Q: The target is an anti-sigma factor antagonist from Micromonospora.

Target sequence: MQLPTPGEGSGRVVLAPVGDLDIATVPGLERTLDEALGRVGLLEIVVDLSAVTFLDSTAVAALLRGAAEAVGRGATLRLIDPQPVVSRVLRITAVGRLLGLPDDHGDRPPGVADPAPWRR

Starting minibinder sequence: SPEEAAEAVIKFFQVFQYLVLKNKHKFPPEAIKIIRKIQKIFKKLLNIEPSEIKKKDLKELVKLFGKLIDEYPEFVDEIVLDGFYEFKDFVEN

Folding the sequences together gives this model.
């Protein structure tokens, strides 16, 4: 977990969670997202997934909420560098593009799933 | 077939994720322990090729999810039950 905020003065905040993001660990992620969302002059939150080993639906929901709140403040949230299993979870939930991940190869049919059908 | 097993795992993972998200603020610590054991098996199964999926891991999912349903029926709805018994039928037949 990255406590200092890199990119101070640039409006960019980088979060680098480690390990599994699941029902037991997501409250920490939510706290760091809320801190980033509260920064004056925020332009972008980048969530570096390179050390994340798994996501569950609570983690996906937290990231989607953070992305929606960022937009409401004139900012963006995007994910970078997911490990293969995390990419697969994001594909199964069809939310990767909403969170700033590129398509696999450009061959992939365009499509946008309801980002939170399970929130109802 | 390996493709059918992989498809069954993905469908059941979606049911599991629905259960977890729907009840995320309601689970007592003991239920979370079972949920995390189930998650560990899904993490394994989603990291391997379909041909590497072993029946023993599918049976363990049935066992643990069955325990969750039996001990915590208040978190279980028609969607979860339908998905569980579809998966259980696949694993046992």
């Amino acid at each position: 977990m990255q406590l200092p905020t890199p990119g101070e003065g640039s409006g960019r905040v980088v979060l680098a969670p480690v390990g599994d993001l699941d029902i037991a660990t997501v409250p920490g992620l939510e706290r760091t997202l809320d801190e980033a969302l509260g920064r004056v002059g925020l332009l972008e939150i980048v969530v570096d997934l390179s050390a994340v080993t798994f996501l569950d639906s609570t983690a996906v929901a937290a990231l989607l909420r953070g992305a929606a709140e960022a937009v409401g403040r004139g900012a963006t949230l995007r994910l970078i560098d997911p490990q293969p299993v995390v990419s697969r979870v994001l594909r199964i939930t069809a939310v990767g593009r909403l969170l700033g991940l590129p398509d696999d190869h450009g061959d992939r049919p365009p499509g946008v799933a309801d980002p939170a059908p399970w929130r109802r | 077939s390996p493709e059918e097993a992989a498809e069954a795992v993905i469908k059941f993972f979606q049911v599991f994720q629905y259960l977890v998200l729907k009840n995320k603020h309601k689970f007592p610590p003991e239920a979370i322990k079972i949920i995390r054991k189930i998650q560990k098996i899904f993490k394994k199964l989603l990291n391997i090729e379909p041909s590497e999926i072993k029946k023993k891991d599918l049976k363990e999912l049935v066992k643990l999810f069955g325990k969750l349903i039996d001990e915590y029926p208040e978190f279980v709805d028609e969607i979860v039950l339908d998905g569980f018994y579809e998966f259980k039928d696949f694993v046992e037949n």

A: Every structure and outcome here is a computed prediction, with no experimental measurement behind it.

Q: What does p.Asp89Asn do to the binder?

A: Predicted binding is essentially unchanged, so the starting design remains the incumbent, the best so far and the basis for the next mutant. Binder position 89, in helix 4, has no stable contact with the target as either residue, which may be why removing its charge matters little.

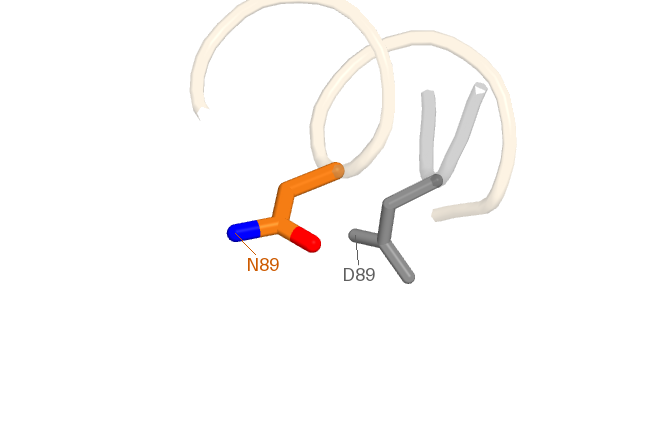
Close-up of p.Asp89Asn, with the old side chain gray and the new one orange; target residues, otherwise blue, are too distant to appear. Only one of the repeated predictions is pictured each time, with dashes for its possible hydrogen bonds; a bond that most other predictions lack is treated as absent in the text.

Q: What about p.Leu21Val with p.Phe27Ile?

A: This mutant comes out behind in the prediction and is dropped. In the incumbent, Leu21 of helix 1 rests against target Ser57 and makes a backbone hydrogen bond to it, while the binder's loop residue Phe27 meets target Ile23. Smaller, branched side chains may fill these places poorly, but the mutant cannot be placed reliably, and neither substitution can be singled out.

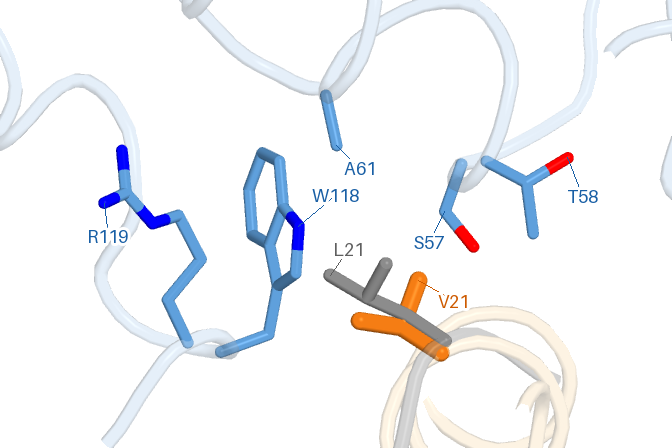
The p.Leu21Val substitution, laid onto the earlier design's pose, near target Ser57, Thr58 and Ala61.

Q: And p.Leu21Lys with p.Gly83Ala?

A: The modelled interaction gets weaker, and the incumbent stays. Lysine puts a charge where leucine lies against target Ser57, whereas binder Gly83, in helix 4, has no lasting target contact. That makes position 21 the likelier cause, though the mutant's binding geometry is too uncertain to confirm it.

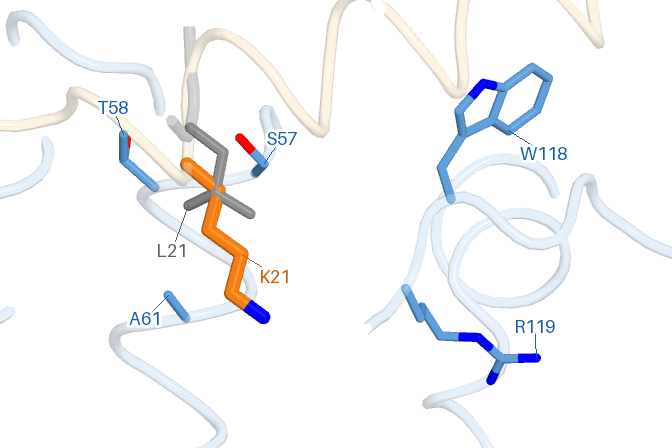
The p.Leu21Lys substitution with target Ser57, Thr58 and Ala61.

Q: How do p.Gln14Tyr and p.Arg36Lys fare together?

A: The pair is predicted to impair binding and is not kept. Binder Gln14, in helix 1, touches target Ile92, and binder Arg36, in helix 2, forms a salt bridge with target Asp22 while leaning on Ala24. Tyrosine adds bulk, and lysine keeps the charge but lacks arginine's broad hydrogen-bonding tip. Either could matter, and there is no dependable pose to distinguish them.

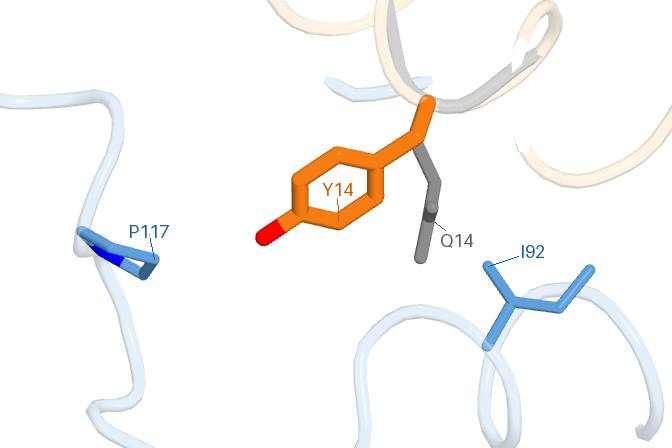
The p.Gln14Tyr substitution, overlaid on the earlier design's pose, with target Ile92 and Pro117.

Q: What happens with p.Gln39Lys?

A: Predicted binding is much stronger, and this mutant becomes the incumbent. Gln39, in the binder's helix 2, hydrogen-bonds to target Asp22 and lies against both it and Phe54. Lysine keeps the Phe54 contact and forms salt bridges with target Asp20 and Asp22. It probably suits this spot because its hydrocarbon stem can follow the aromatic ring while its positive tip reaches the acids.

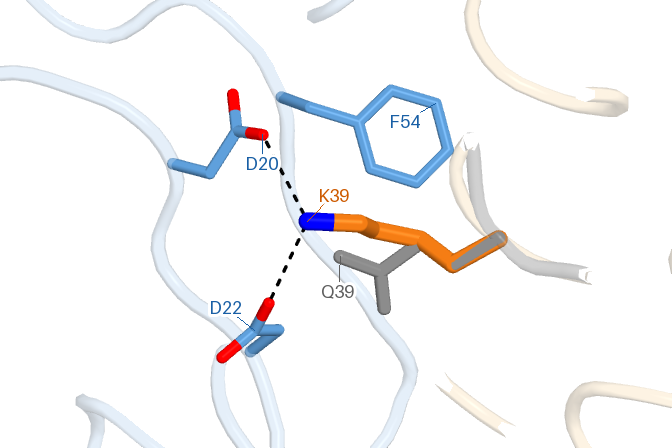
The p.Gln39Lys substitution with target Asp20, Asp22 and Phe54, the old binder laid onto the new pose.

Q: What comes of p.Gln14Lys with p.Leu21Ala?

A: The mutant falls behind in the prediction and is set aside. Binder Lys14 touches target Ile92 just as glutamine does. Binder Ala21 retains the backbone hydrogen bond to target Ser57 but loses the packing against it, suggesting that a methyl group is too small here, although the substitutions are not separated.

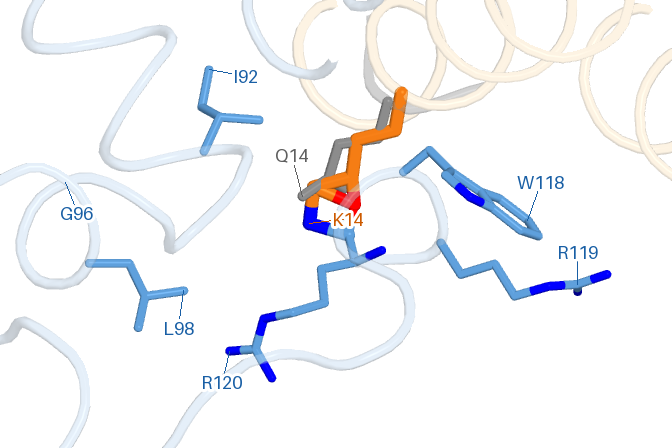
The p.Gln14Lys substitution near target Ile92, Gly96 and Leu98.

Q: And p.Lys11Arg with p.Phe13Val?

A: The modelled interaction gets much weaker, so neither is kept. Both sit in the binder's helix 1, where Lys11 has no regular target partner but Phe13 nestles among target Phe54, Val89 and Ile92. Losing a large ring from that hydrophobic patch is the plausible cause, though the mutant's own contacts cannot be read with confidence.

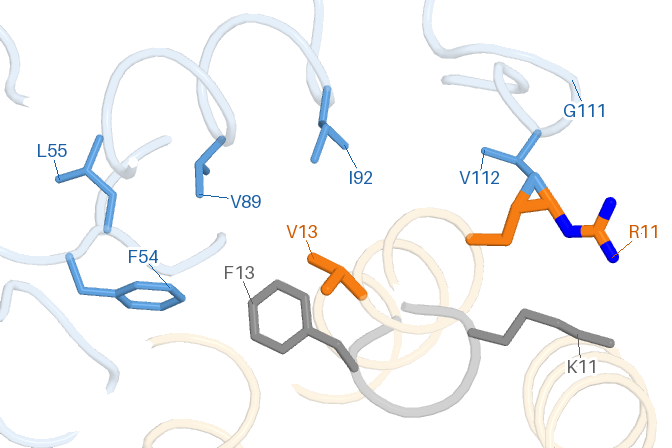
The p.Phe13Val and p.Lys11Arg substitutions with target Phe54, Leu55, Val89 and Ile92.

Q: What does p.Phe13Ile do alone?

A: It is predicted to impair binding severely, and Phe13 stays. Isoleucine only grazes target Ile92 and no longer reaches Phe54 or Val89. The binder shifts, and its Leu46 loses packing against target Phe54 and Arg88. Hydrophobicity alone seems insufficient: both isoleucine and valine lack the reach and flat face of phenylalanine.

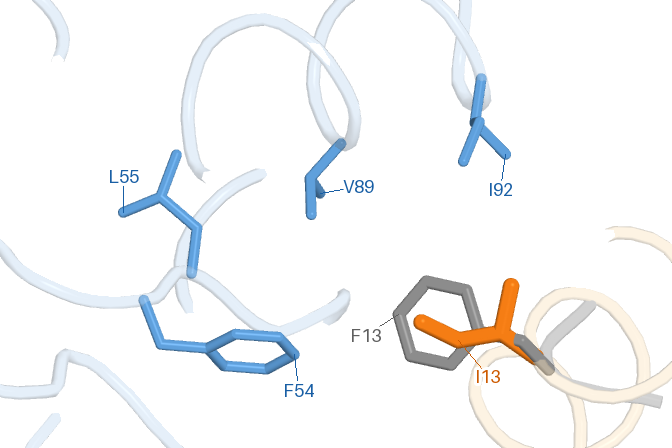
The p.Phe13Ile substitution beside target Phe54, Leu55, Val89 and Ile92.

Q: How about p.Leu21Phe?

A: Predicted binding is weaker, so leucine remains. Phenylalanine preserves the contacts with target Ser57 and adds target Ala61, Leu101 and Pro102, while binder Ile32 gains contact with target Ile23. These contacts do not explain the loss, but they show that touching more of the target need not help.

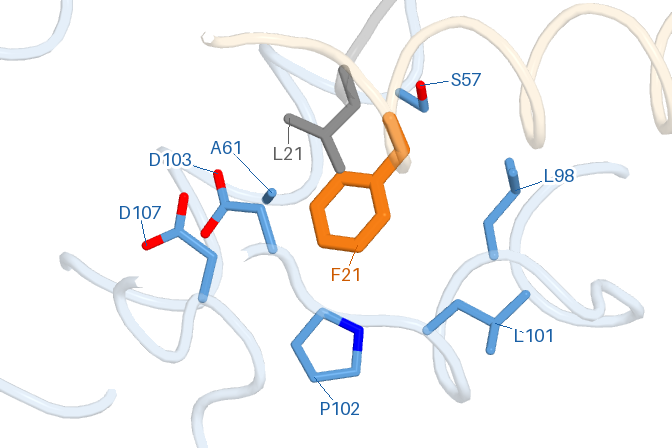
The p.Leu21Phe substitution among target Ser57, Ala61, Leu101 and Pro102.

Q: What follows from p.His25Tyr with p.Asn47Gln?

A: This mutant comes out ahead in the prediction and takes over as incumbent. In the binder's loop, His25 has no settled target contact, whereas the longer tyrosine hydrogen-bonds to target Glu30. Binder position 47, in helix 2, meets target Val85 with either amide. Elsewhere, binder Gln17 gains a hydrogen bond to target Thr93, and binder Leu46 loses its packing against target Arg88. The tyrosine bond is an appealing explanation, but the gain belongs to the pair.

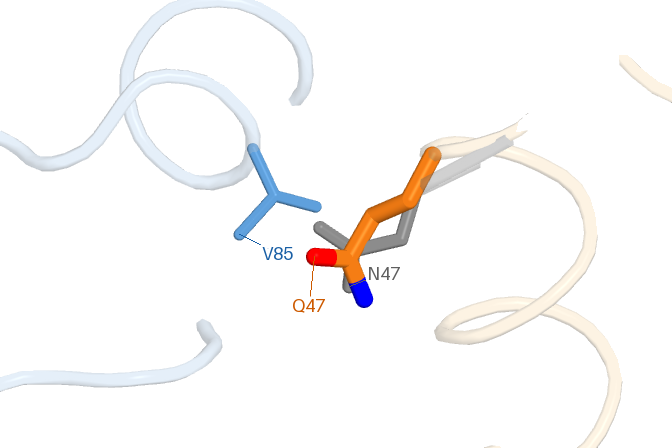
The p.Asn47Gln substitution next to target Val85.

Q: And p.Gln17Asn with p.Lys43Leu?

A: Predicted binding is far weaker, and the incumbent holds. Its Gln17, in helix 1, lies against target Asp56 and Ser57, with hydrogen bonds to Ser57 and Thr93. Its Lys43, in helix 2, forms a salt bridge with target Asp20 and runs along Thr53 and Phe54. Asparagine has less reach and leucine has no charge, so both could hurt, but the mutant has no trustworthy placement to show how.

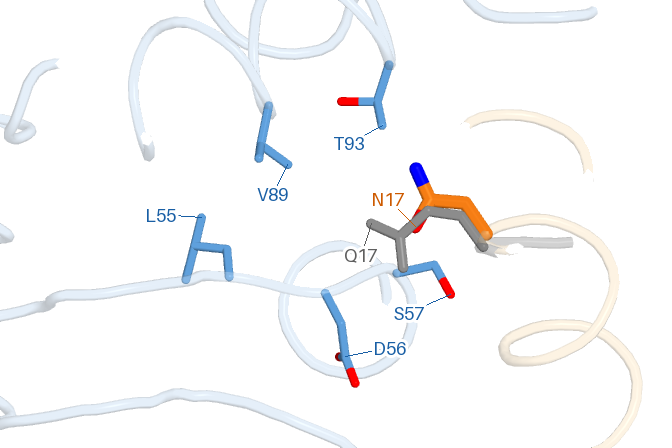
The p.Gln17Asn substitution with target Asp56, Ser57 and Thr93.

Q: What does p.Gln14Lys do by itself?

A: It comes out about level in the prediction and is not adopted. Binder Gln14 now touches target Ile92 and Gly96, and lysine keeps only Ile92. The bond from binder Gln17 to target Thr93 also disappears, at no evident cost. This points toward alanine as the problem in the earlier pairing with p.Leu21Ala, although the incumbent has since changed.

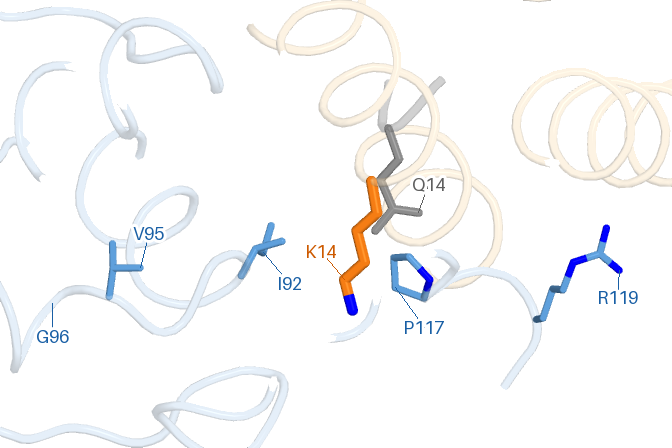
The p.Gln14Lys substitution alongside target Ile92, Val95 and Gly96.

Q: What about p.Leu21Lys with p.Gln47Asn?

A: Together they are predicted to impair binding greatly, and both are discarded. Binder Lys21 holds the backbone hydrogen bond to target Ser57 but gives up the packing, while the restored Asn47 still meets target Val85. Binder Leu46 trades packing against target Phe54 for Arg88, and binder Gln17 loses target Thr93. Both mutants carrying Lys21 fall behind, which casts suspicion on it without isolating it.

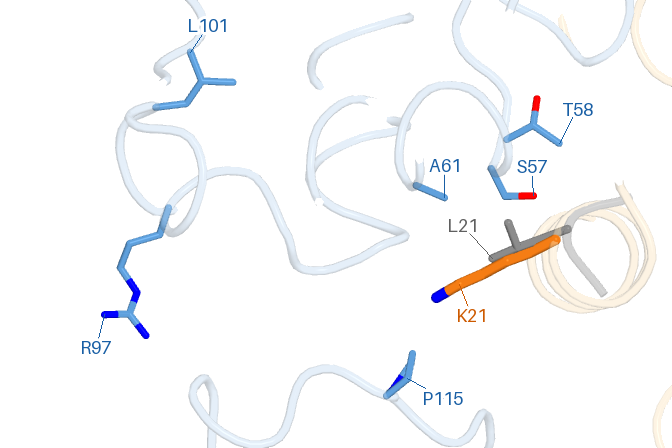
The p.Leu21Lys substitution near target Ser57, Thr58 and Ala61.

Q: How does p.Leu61Ile fare?

A: The modelled interaction gets weaker, so the incumbent is unchanged. Binder position 61, in helix 3, makes no persistent target contact before or after. Binder Gln17 loses its bond to target Thr93, but that also happens without penalty, so the contacts leave this result unexplained. Isoleucine, branching close to the backbone, might fit the binder's own helix less well.

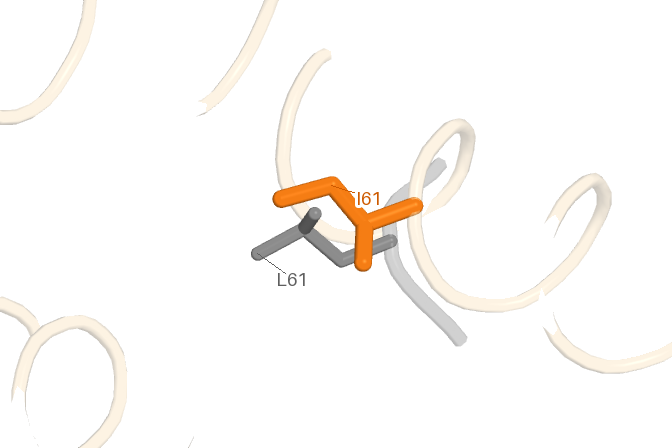
The p.Leu61Ile substitution, with no target residue near enough to draw.

Q: And p.Tyr85Leu?

A: Predicted binding stays about the same, and tyrosine is retained. Neither residue at this position in the binder's helix 4 engages the target consistently. The bond between binder Gln17 and target Thr93 vanishes again, another hint that it contributes little.

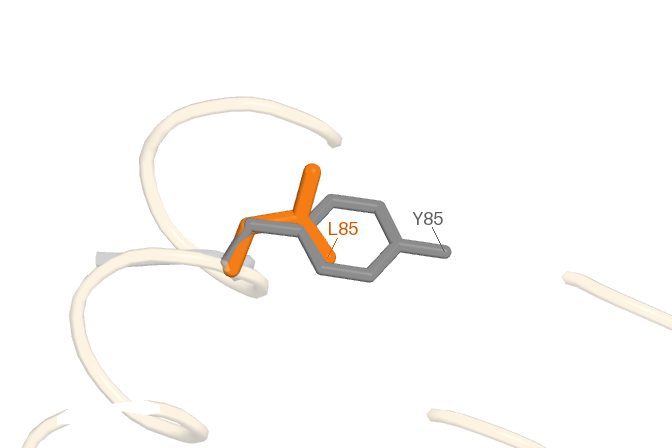
The p.Tyr85Leu substitution, with no target residue within drawing range.

Q: What is the effect of p.Lys39Arg with p.Glu71Lys?

A: The mutant comes out far behind in the prediction and is dropped. Binder Arg39 still forms salt bridges with target Asp20 and Asp22, and it rests against Asp20 as well as Phe54. Binder position 71, in helix 3, has no stable target contact with either charge. The binder settles differently, and its Gln17 loses target Thr93. Arginine's bulkier tip or the charge reversal could be responsible, but the contacts do not account for so large a loss.

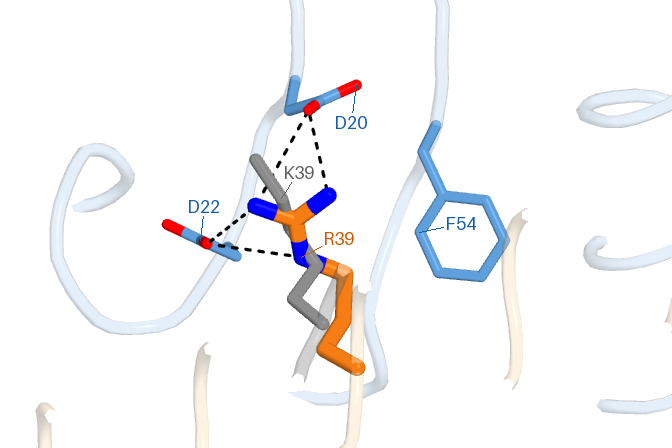
The p.Lys39Arg substitution with target Asp20, Asp22 and Phe54.

Q: What about p.Gln14Lys with p.Leu21Pro?

A: The modelled interaction gets far weaker, and the incumbent stands. Its Gln14 touches target Ile92 and Gly96, and its Leu21 engages target Ser57, but no reliable arrangement emerges for the mutant. Since p.Gln14Lys alone is about neutral on this incumbent, proline is the likely cause. It lacks a backbone amide hydrogen and may distort helix 1 just where the binder meets target Ser57.

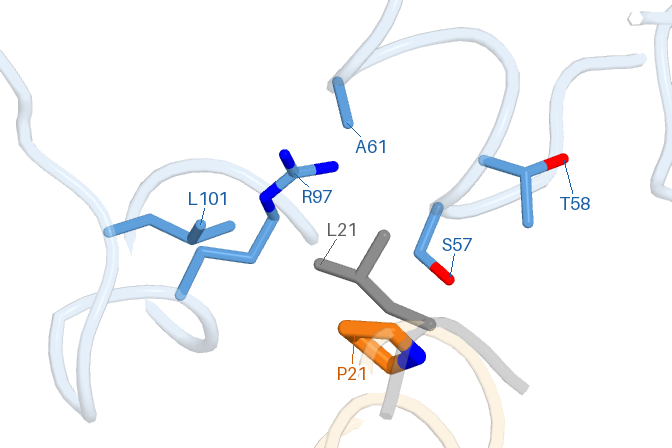
The p.Leu21Pro substitution, superposed on the earlier design's pose, near target Ser57, Thr58 and Ala61.

Q: What does p.Ile32Trp do?

A: Predicted binding is much weaker, so isoleucine stays. Ile32, in the binder's helix 2, only brushes target Ile23 and Ala24. Tryptophan makes fuller contact with Ile23, but binder Val20 and Phe27 both lose theirs, and binder Gln17 loses target Thr93. The large ring appears to displace neighbours that already cover this hydrophobic spot.

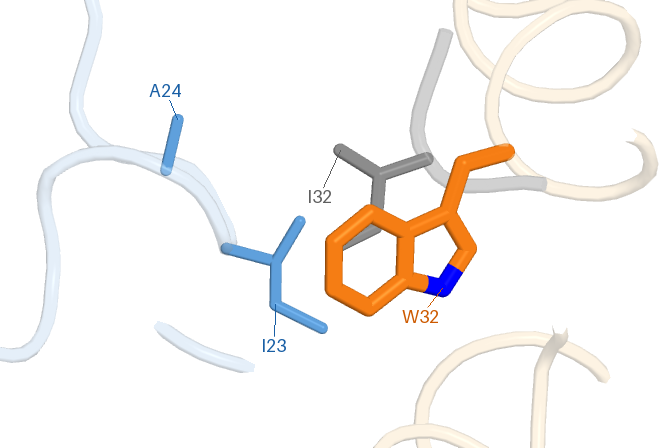
The p.Ile32Trp substitution beside target Ile23 and Ala24.

Q: And p.Gln14Lys with p.Lys40Asn?

A: The pair is predicted to improve binding, making this mutant the incumbent. Binder Lys14 keeps target Ile92 but not Gly96, and binder Gln17 loses target Thr93. In the binder's helix 2, Lys40 has no sustained target contact, while Asn40 just skims target Asp20. Because p.Gln14Lys alone changes little, p.Lys40Asn probably matters, by itself or in combination, though so faint a contact hardly explains the gain.

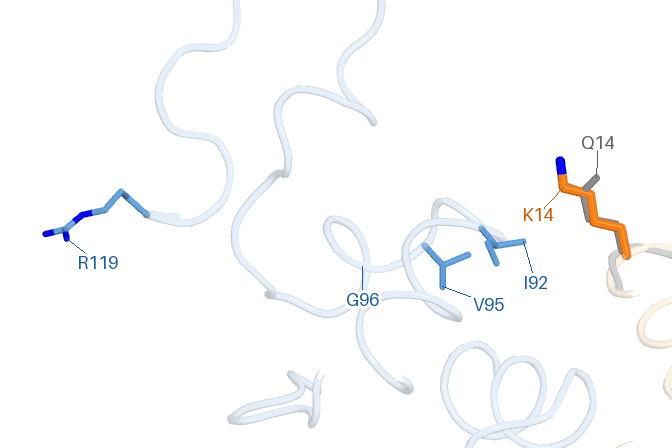
The p.Gln14Lys substitution with target Ile92, Val95, Gly96 and Arg119.

Q: Which design is best overall?

A: The current incumbent, carrying p.Gln14Lys, p.His25Tyr, p.Gln39Lys, p.Lys40Asn and p.Asn47Gln. Its predicted binding is much stronger than the starting design's, and its interface is modelled with confidence.

Final sequence: SPEEAAEAVIKFFKVFQYLVLKNKYKFPPEAIKIIRKIKNIFKKLLQIEPSEIKKKDLKELVKLFGKLIDEYPEFVDEIVLDGFYEFKDFVEN

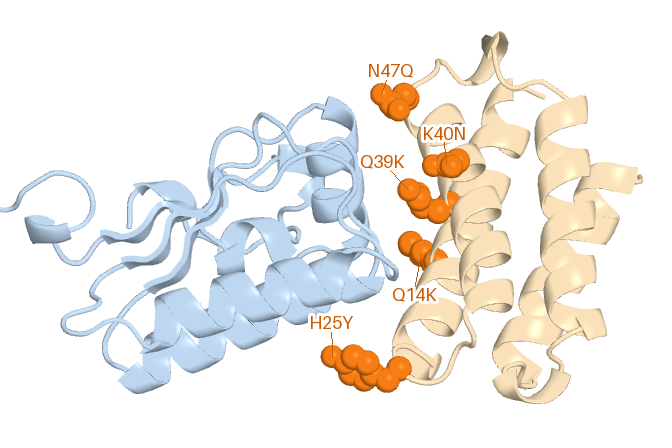
The whole final complex, with the target pale blue, the binder pale orange and the side chains that differ from the start as orange spheres.

Q: What does this target want from a binder?

A: The predictions favor positive side chains on helix 2 facing target Asp20 and Asp22. Binder Arg36 pairs with Asp22, binder Lys43 with Asp20, and binder Lys39 with both. Lysine at 39 is the one gain traced to a single substitution, and the mutants that swap lysine and arginine at 36 or 39 fall behind, though each carries another change.

They also favor closely fitted hydrophobic contacts. That means phenylalanine at binder position 13 against target Phe54, Val89 and Ile92, supported by binder Ile10 and Leu46, and binder Val20 and Phe27 over target Ile23. At target Ser57, binder Gln17 and Leu21 combine packing with backbone hydrogen bonds, and every mutant replacing that leucine comes out behind. Toward the edges, the best design meets target Glu30 with a salt bridge from its Lys24 and a hydrogen bond from its Tyr25, and target Val85 with its Gln47. Binder position 14 accepts glutamine or lysine.

On the binder, the predictions argue against smaller branched residues at 13, phenylalanine or proline at 21, tryptophan at 32 and, away from the interface, isoleucine at 61. With less certainty, because the substitutions come in pairs, they also disfavor a small or positively charged residue at 21, a shorter side chain at 17 and loss of the charge at 43.